Side-chain replacements in a minibinder directed at a DUF192 protein

The target was a DUF192 domain-containing protein from Rhodobacterales, possibly a single domain of it, with the sequence: MIFWRMSPSRSLNIAIFLGFALLSAGGAGAATTCAMDRAVFFGKDGAVSFDVEIADDDAERAQGLMFRKKLPAHHGMLFIYDTPREVAFWMRNTLIPLDLIFLDEHGVVRHIHQNARPLDETPIPGAVAQDPDPERLMVLEISGGDAERLGIQPGQSMAHPRLDQTKAARPCN

The 72-residue helical binder started as: MSEELRRRAREWVKQLKAAGFLPRWPDIKEMRAEAERAEEALLASIEDEEQREQARELFEFKEAVIEELSSQ

Co-folded model of the target and the binder:
């Protein structure tokens, strides 16, 4: 795995043939399109999407968004673990306020920590004390305040290709 | 490892327990192996010396947390 490498593309073959998919007249507007770099949340007021960076190994998860001076709206970092586990986060070396969205193995929002303070080393647990199912598979970090502003709430489902599609509350198709 | 760092690690663990959150960590050996891999890879990728030093302090803190958990 190449960590934090922005390698320029060296592809010599630029075949820009867009196969225009024939538009279906069948009215299939509910299908969820998934991509590795996109997290889509489904709530009562419609879908909200984020462009995401993936943190799925020990080094990427340890760094997180440390030292970032800004994070654009509708952008985030999706932390992915191999198996569901209890997690705790913190804001050490993190210069911007964040909302932390804790997701179970079905992609369901189980807990949200809003407006985590820059540089605050106080632990942020991924579950409230009485949660009978405290394990998390994924955590989405976004700009502080954006979960509330965009209507992300506990109980909503996220679609993403890294969820086990047989268990996802909102499969990618 | 400084005594201040150990004190901060003890407080960190205490705050998790006081919040009623009791994580099921991998065993201590696995926690150390994960931390060592993350440290090696992350320090190799960071070019800014101040950021590298702050990353070293992160891993020193993770070791202090592992020590505290080991002592319980």
């Amino acid at each position: 795995m190449i960590f934090w490498r922005m390698s320029p593309s060296r592809s010599l073959n630029i075949a820009i043939f867009l196969g225009f998919a024939l538009l279906s007249a069948g009215g299939a507007g509910a299908a969820t399109t998934c991509a590795m770099d996109r997290a889509v949340f489904f709530g009562k007021d419609g879908a909200v999407s984020f462009d995401v960076e993936i943190a799925d190994d020990d080094a990427e998860r340890a760094q997180g968004l440390m030292f970032r001076k800004k994070l654009p709206a509708h952008h985030g970092m999706l932390f992915i673990y191999d198996t569901p586990r209890e997690v705790a986060f913190w804001m050490r070396n993190t210069l911007i306020p964040l909302d932390l969205i804790f997701l179970d193995e079905h992609g369901v929002v189980r807990h949200i920590h809003q407006n985590a303070r820059p540089l605050d080393e106080t632990p942020i647990p991924g579950a409230v004390a009485q949660d009978p199912d405290p394990e998390r598979l994924m955590v989405l970090e976004i700009s502080g305040g954006d979960a509330e502003r965009l209507g992300i709430q506990p109980g909503q489902s996220m679609a993403h290709p890294r969820l086990d599609q047989t268990k996802a509350a909102r499969p990618c198709n | 490892m400084s005594e201040e760092l150990r004190r901060r690690a003890r407080e960190w663990v205490k705050q998790l327990k006081a919040a009623g959150f009791l994580p099921r960590w991998p065993d201590i050996k696995e926690m150390r192996a994960e931390a060592e891999r993350a440290e090696e890879a992350l320090l190799a990728s960071i070019e800014d010396e101040e950021q590298r030093e702050q990353a070293r302090e992160l891993f020193e803190f993770k070791e202090a947390v592992i020590e505290e958990l080991s002592s319980q």

The target site comprised a helical stretch carrying Asp58, Ala59, Ala62 and Gln63, and loops presenting Met66, Phe67, Arg85 to Asn93 and Glu121 to Ala129. All structures and binding outcomes were computer predictions, not measurements. Each variant was compared with the parent sequence, the best binder up to that point.

In complex with the target, the Ala38→Gly variant was predicted to lose affinity. Ala38, in the binder's second helix, had rested against target Asp58, and the variant could not be placed reliably. Glycine removes the contacting methyl group and loosens helices, and either effect may have contributed.

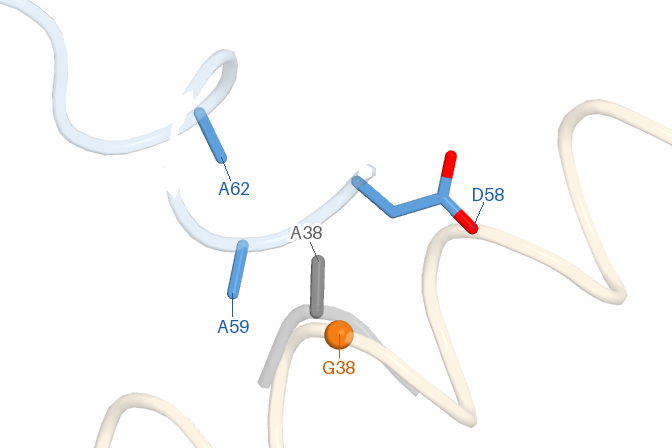
Ala38→Gly overlaid on the earlier pose near target Asp58, Ala59 and Ala62, with the old side chain gray, the new one orange and target residues blue. Here and below, any dashes link polar atoms that lie close in one sampled model; the text goes by what most predictions agree on, which may be fewer bonds.

Glu57→Gln was predicted to be roughly neutral. This third-helix position gave up its salt bridge to target Arg92 and kept only a glancing contact, suggesting that the ion pair contributed little.

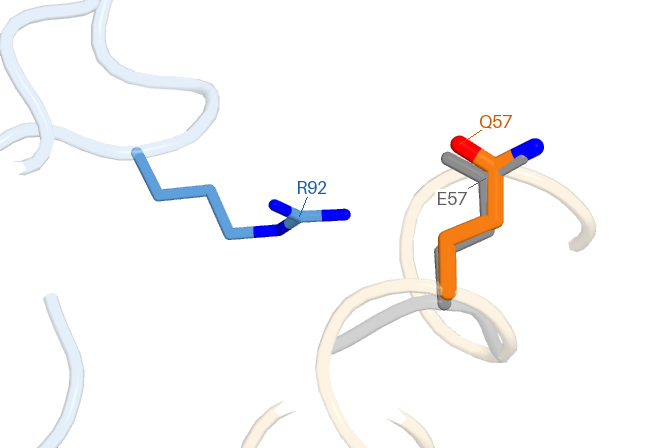
Glu57→Gln beside target Arg92.

Leu22→Arg, in the loop after the first helix, favored binding in the model and entered the parent sequence. Both side chains only grazed target Glu86, although a positive charge may suit that acidic neighbor. Elsewhere, binder Ala19 gained contact with target Pro125, and binder Glu34 formed a salt bridge with target Arg61.

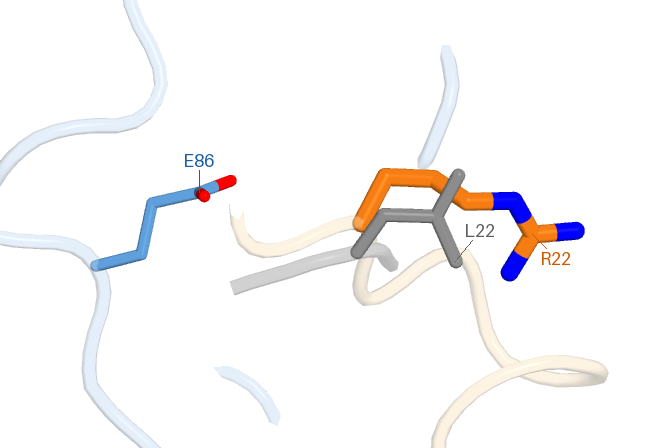
Leu22→Arg beside target Glu86.

When Lys62→Glu was modeled, the complex was destabilized and its arrangement became uncertain. The third-helix lysine had scarcely reached target Ala62, so its contacts did not explain the effect of reversing the charge.

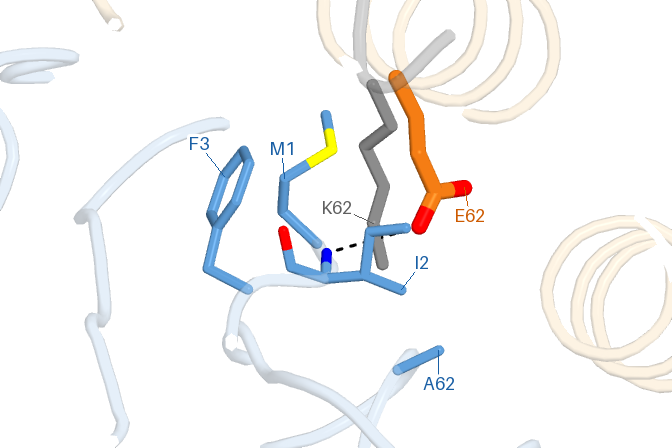
Lys62→Glu with target Met1, Ile2, Phe3 and Ala62.

The Glu34→His variant was predicted to have greatly reduced affinity and gave no dependable binding geometry. In the second helix, Glu34 had lain against target Asp58 while pairing with target Arg61. Losing that pair apparently outweighed any relief of repulsion between the two acids.

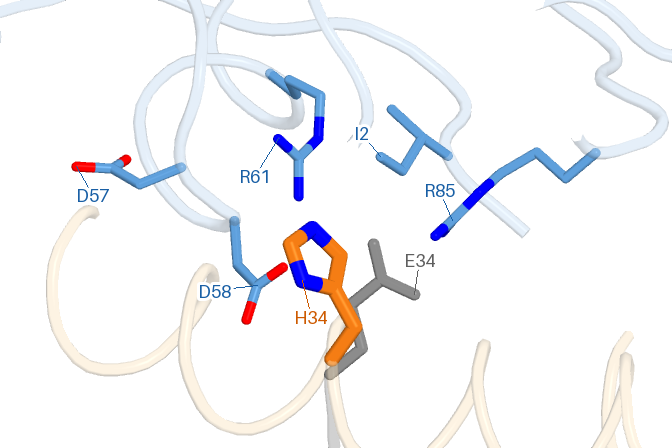
Glu34→His overlaid on the earlier pose near target Asp57, Asp58, Arg61 and Arg85.

Trp12→Met/Lys62→Gln was predicted to give a much poorer binder, again without a trustworthy placement. First-helix Trp12 had contacted target Trp90 and Pro123 and hydrogen-bonded to the backbone of target Glu121. Methionine lacks both the ring and its NH donor, but the replacement at position 62 may also have contributed.

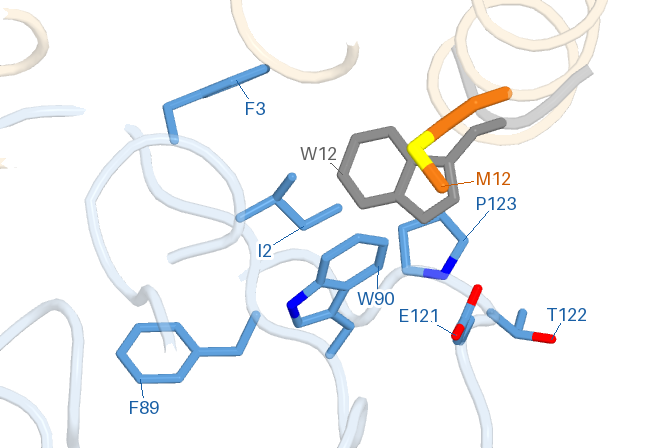
Trp12→Met with target Trp90, Glu121 and Pro123.

Asp27→Gln/Leu58→His favored predicted binding, and both replacements were carried forward. In the second helix, Asp27 had made no lasting contact, whereas Gln27 hydrogen-bonded to the backbone of target Glu86. In the third, Leu58 had touched target Met66 and Trp90, whereas His58 lay against target Trp90 and Arg92 and hydrogen-bonded to the former. Binder Gln54 gained a backbone hydrogen bond with target Asn93, while the bridge to target Arg61 disappeared. Either new polar side chain could have accounted for the gain.

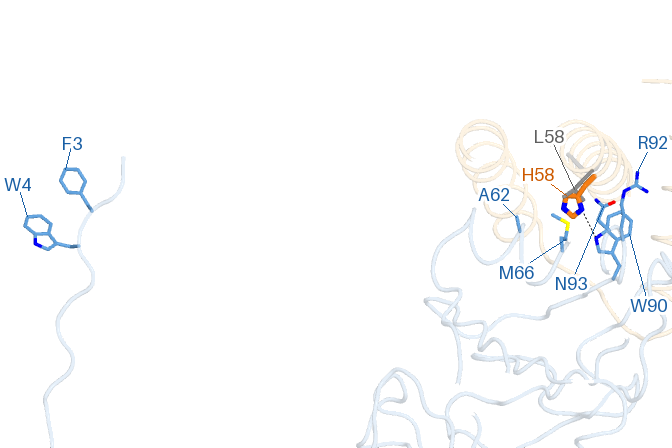
Leu58→His with target Met66, Trp90, Arg92 and Asn93.

Modeling Gln27→Asp/Gln51→Glu strongly destabilized the complex. The bond to target Glu86 was lost, the binder shifted, and its His58 left target Arg92, although third-helix Glu51 still met target Phe67. Two added negative charges may have been unwelcome, one near an acid and one against an aromatic ring.

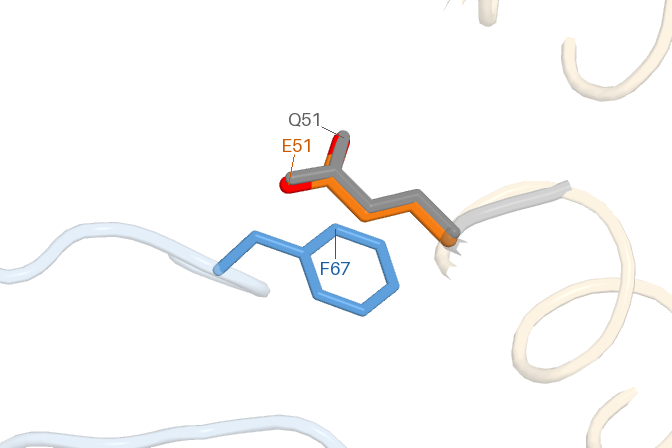
Gln51→Glu beside target Phe67, with the old binder overlaid on the new pose.

For the Phe21→Leu/His58→Ser variant, computed affinity fell. Binder loop residue 21 kept target Glu86 but lost Val87, and Ser58 hardly reached target Trp90, Arg92 or Asn93. Binder Leu16 also left target Ala88 and Pro125, and Gln27 lost its hydrogen bond. The smaller side chains probably filled the interface less well.

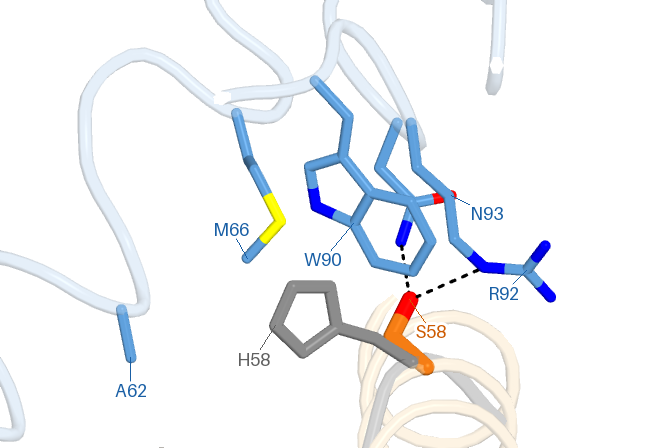
His58→Ser with target Trp90, Arg92 and Asn93.

Ala19→Gly/His58→Leu was predicted to yield a weaker binder. Position 19, in the first helix, exchanged packing against target Pro125 for a backbone hydrogen bond with target Ala129. Leu58 contacted target Met66, Trp90 and Arg92, but the hydrogen bonds to target Trp90 and Asn93 were gone. The two effects could not be separated.

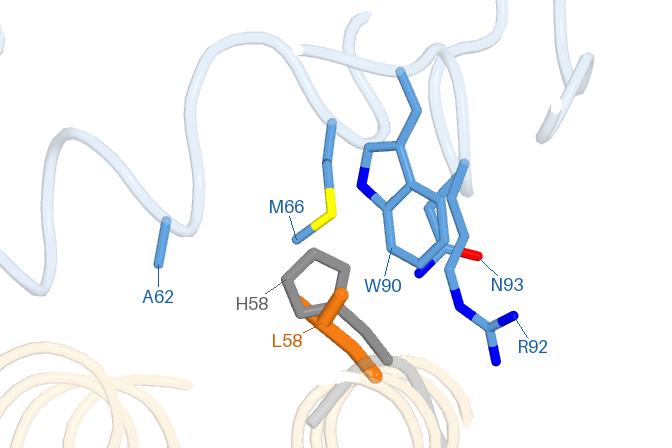
His58→Leu with target Met66, Trp90, Arg92 and Asn93.

Leu16→Pro, within the binding face of the first helix, strongly disfavored modeled binding and left the binder's position unresolved. Leucine had covered target Ala88, Pro123 and Pro125. Proline presumably both withdrew this nonpolar contact and distorted the helix.

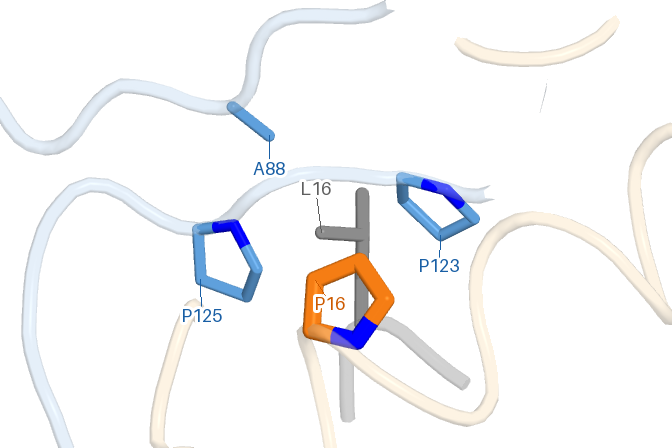
Leu16→Pro with target Ala88, Pro123 and Pro125.

When Arg22→His was modeled, the complex became less stable. His22 made a backbone hydrogen bond with target Glu86, but binder His58 lost contact with target Arg92. Since arginine had also outperformed leucine, its positive charge may have mattered more than close contact.

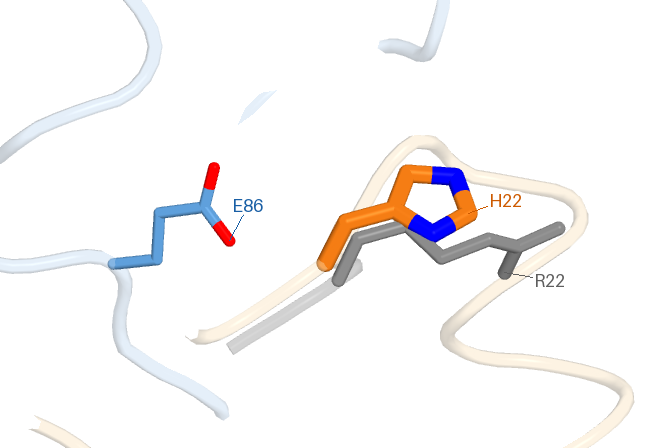
Arg22→His beside target Glu86.

The Trp12→Met/Ala41→Gln variant showed a large predicted loss of affinity. Met12 still touched target Trp90 and Pro123 but made no hydrogen bond to target Glu121, and binder Leu16 slipped off target Ala88 and Pro125. Second-helix Gln41 pressed against target Ala59, which alanine had only brushed. Both Met12 variants thus fared badly, implicating the tryptophan, though neither isolated it.

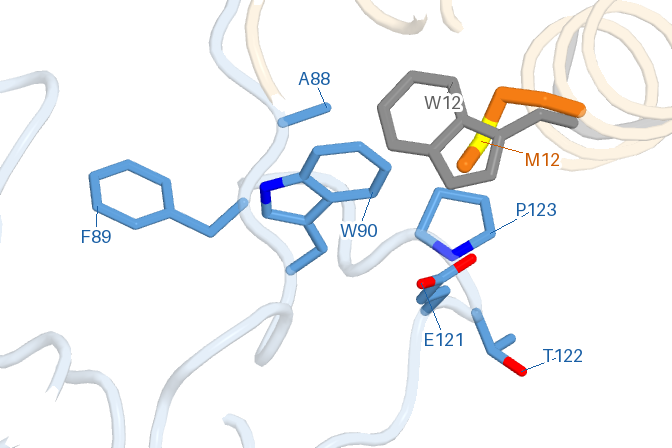
Trp12→Met with target Ala88, Trp90, Glu121 and Pro123.

Ala19→Ile was predicted to make a far weaker binder. Isoleucine retained contact with target Pro125, but binder Leu16 lost target Ala88 and Pro125, and Gln27 lost its bond to target Glu86. The branched side chain probably held the surrounding surfaces apart.

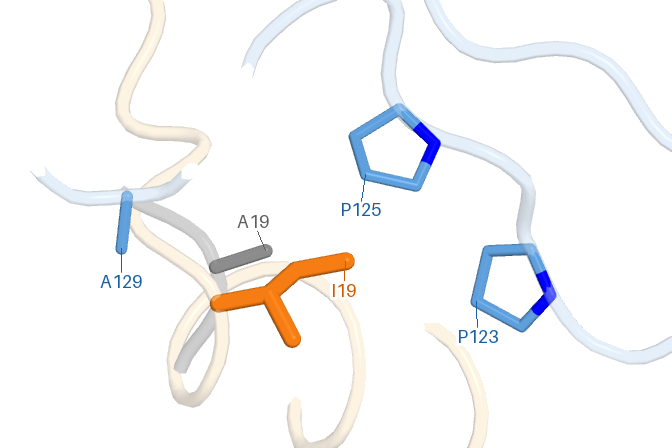
Ala19→Ile with target Pro123, Pro125 and Ala129.

Glu57→Tyr/Phe61→Leu, both in the third helix, disfavored computed binding. Tyr57 leaned on target Arg92 in place of the salt bridge, and Leu61 remained against target Trp90 without an aromatic ring. The same Leu16 and Gln27 contacts were lost again, suggesting a change in seating that could not be assigned to either replacement.

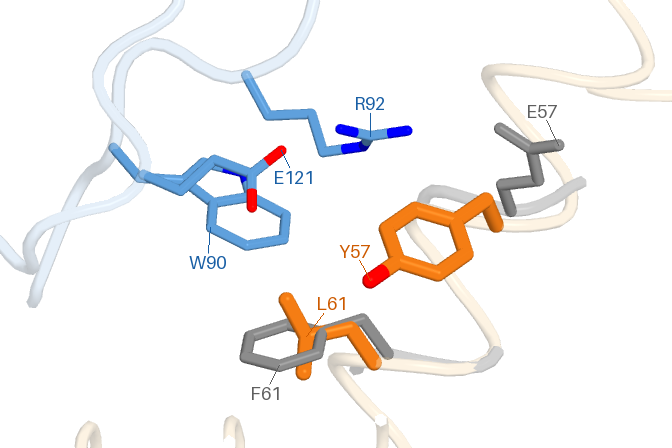
Glu57→Tyr/Phe61→Leu with target Trp90, Arg92 and Glu121.

With Ala19→Pro/Arg37→Thr, the modeled complex was severely destabilized and lacked a credible arrangement. Ala19 had contacted target Pro125, and second-helix Arg37 had formed a salt bridge with target Asp58. Helix distortion by proline, loss of the ion pair, or both could have been responsible.

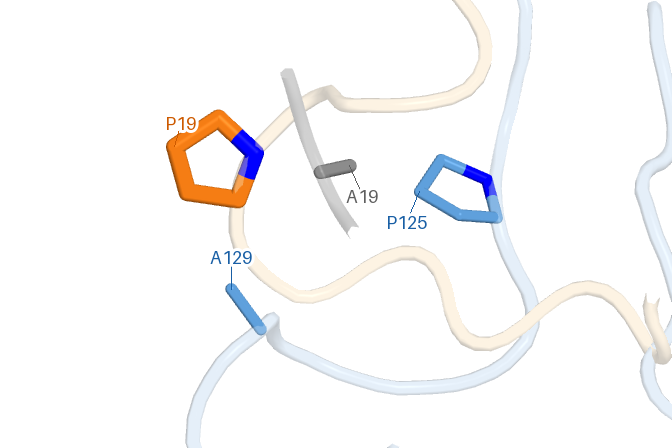
Ala19→Pro overlaid on the earlier pose near target Pro125 and Ala129.

The Glu57→Arg variant was predicted to have lower affinity. The salt bridge to target Arg92 gave way to a marginal contact. Because uncharged glutamine had been tolerated, repulsion between the arginines was a likelier cause than the missing bridge.

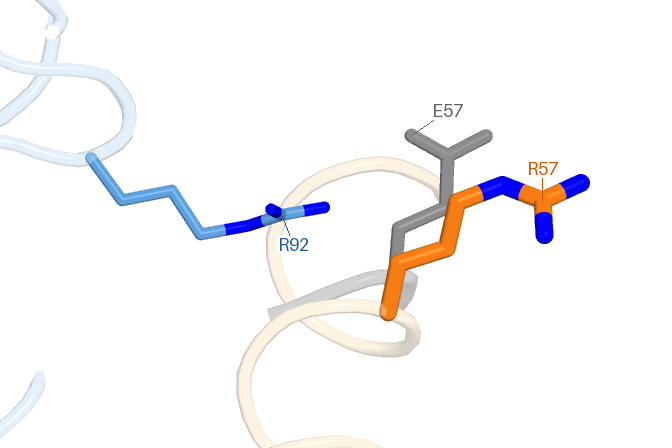
Glu57→Arg beside target Arg92.

Ala55→Leu was predicted to give a much better binder and was retained. In the third helix, alanine had only skimmed target Asn93, whereas leucine packed against target Phe67. Binder Leu42 gained contact with target Ala59, and binder His58 with target Met66. The hydrogen bonds from binder Gln54 to target Asn93 and from His58 to target Trp90 were lost, so added nonpolar burial appeared to more than compensate.

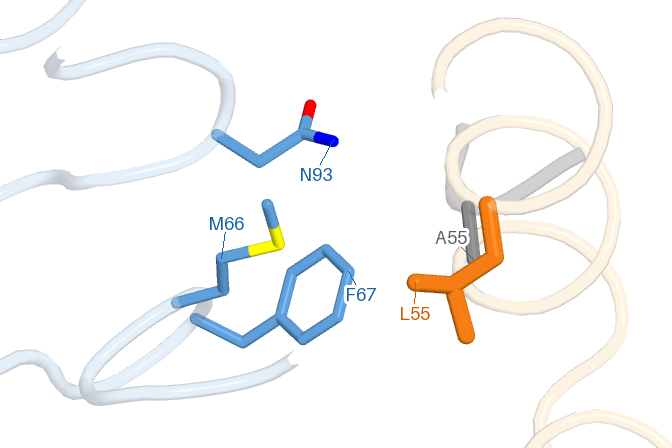
Ala55→Leu with target Met66, Phe67 and Asn93.

The best design overall carried Leu22→Arg/Asp27→Gln/Ala55→Leu/Leu58→His. It had a confidently modeled interface and far better predicted binding than the starting design. Its sequence was: MSEELRRRAREWVKQLKAAGFRPRWPQIKEMRAEAERAEEALLASIEDEEQREQLREHFEFKEAVIEELSSQ

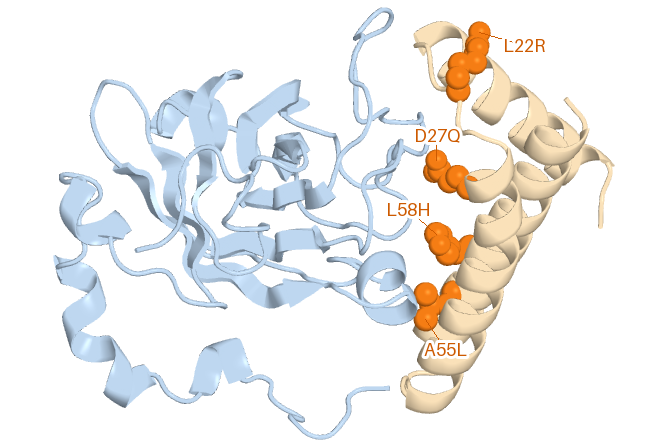
The final complex, with the target pale blue, the binder pale orange and side chains differing from the start as orange spheres.

Overall, the predictions favored close nonpolar coverage of the target's loops. Binder Trp12 and Phe61 supplied aromatic rings against target Trp90, Leu16 covered target Ala88, Pro123 and Pro125, and Phe21 lay along target Glu86 to Ala88. The clearest gain came from leucine at binder position 55, against target Phe67, with His58 nearby spanning target Met66, Trp90 and Arg92. Small alanines suited binder positions 19 and 38.

Among polar groups, the predictions favored binder Arg22 and Gln27 near target Glu86, Arg37 opposite target Asp58, and Glu34, which finally paired with target Arg85. Binder position 57 accepted glutamate or glutamine. Support for Trp12, Phe21, Gln27, Arg37, His58 and Phe61 came only from combined replacements. The models argued against proline or glycine at helical contacts, bulk at position 19, a positive charge facing target Arg92, and replacing binder Lys62 with an acid.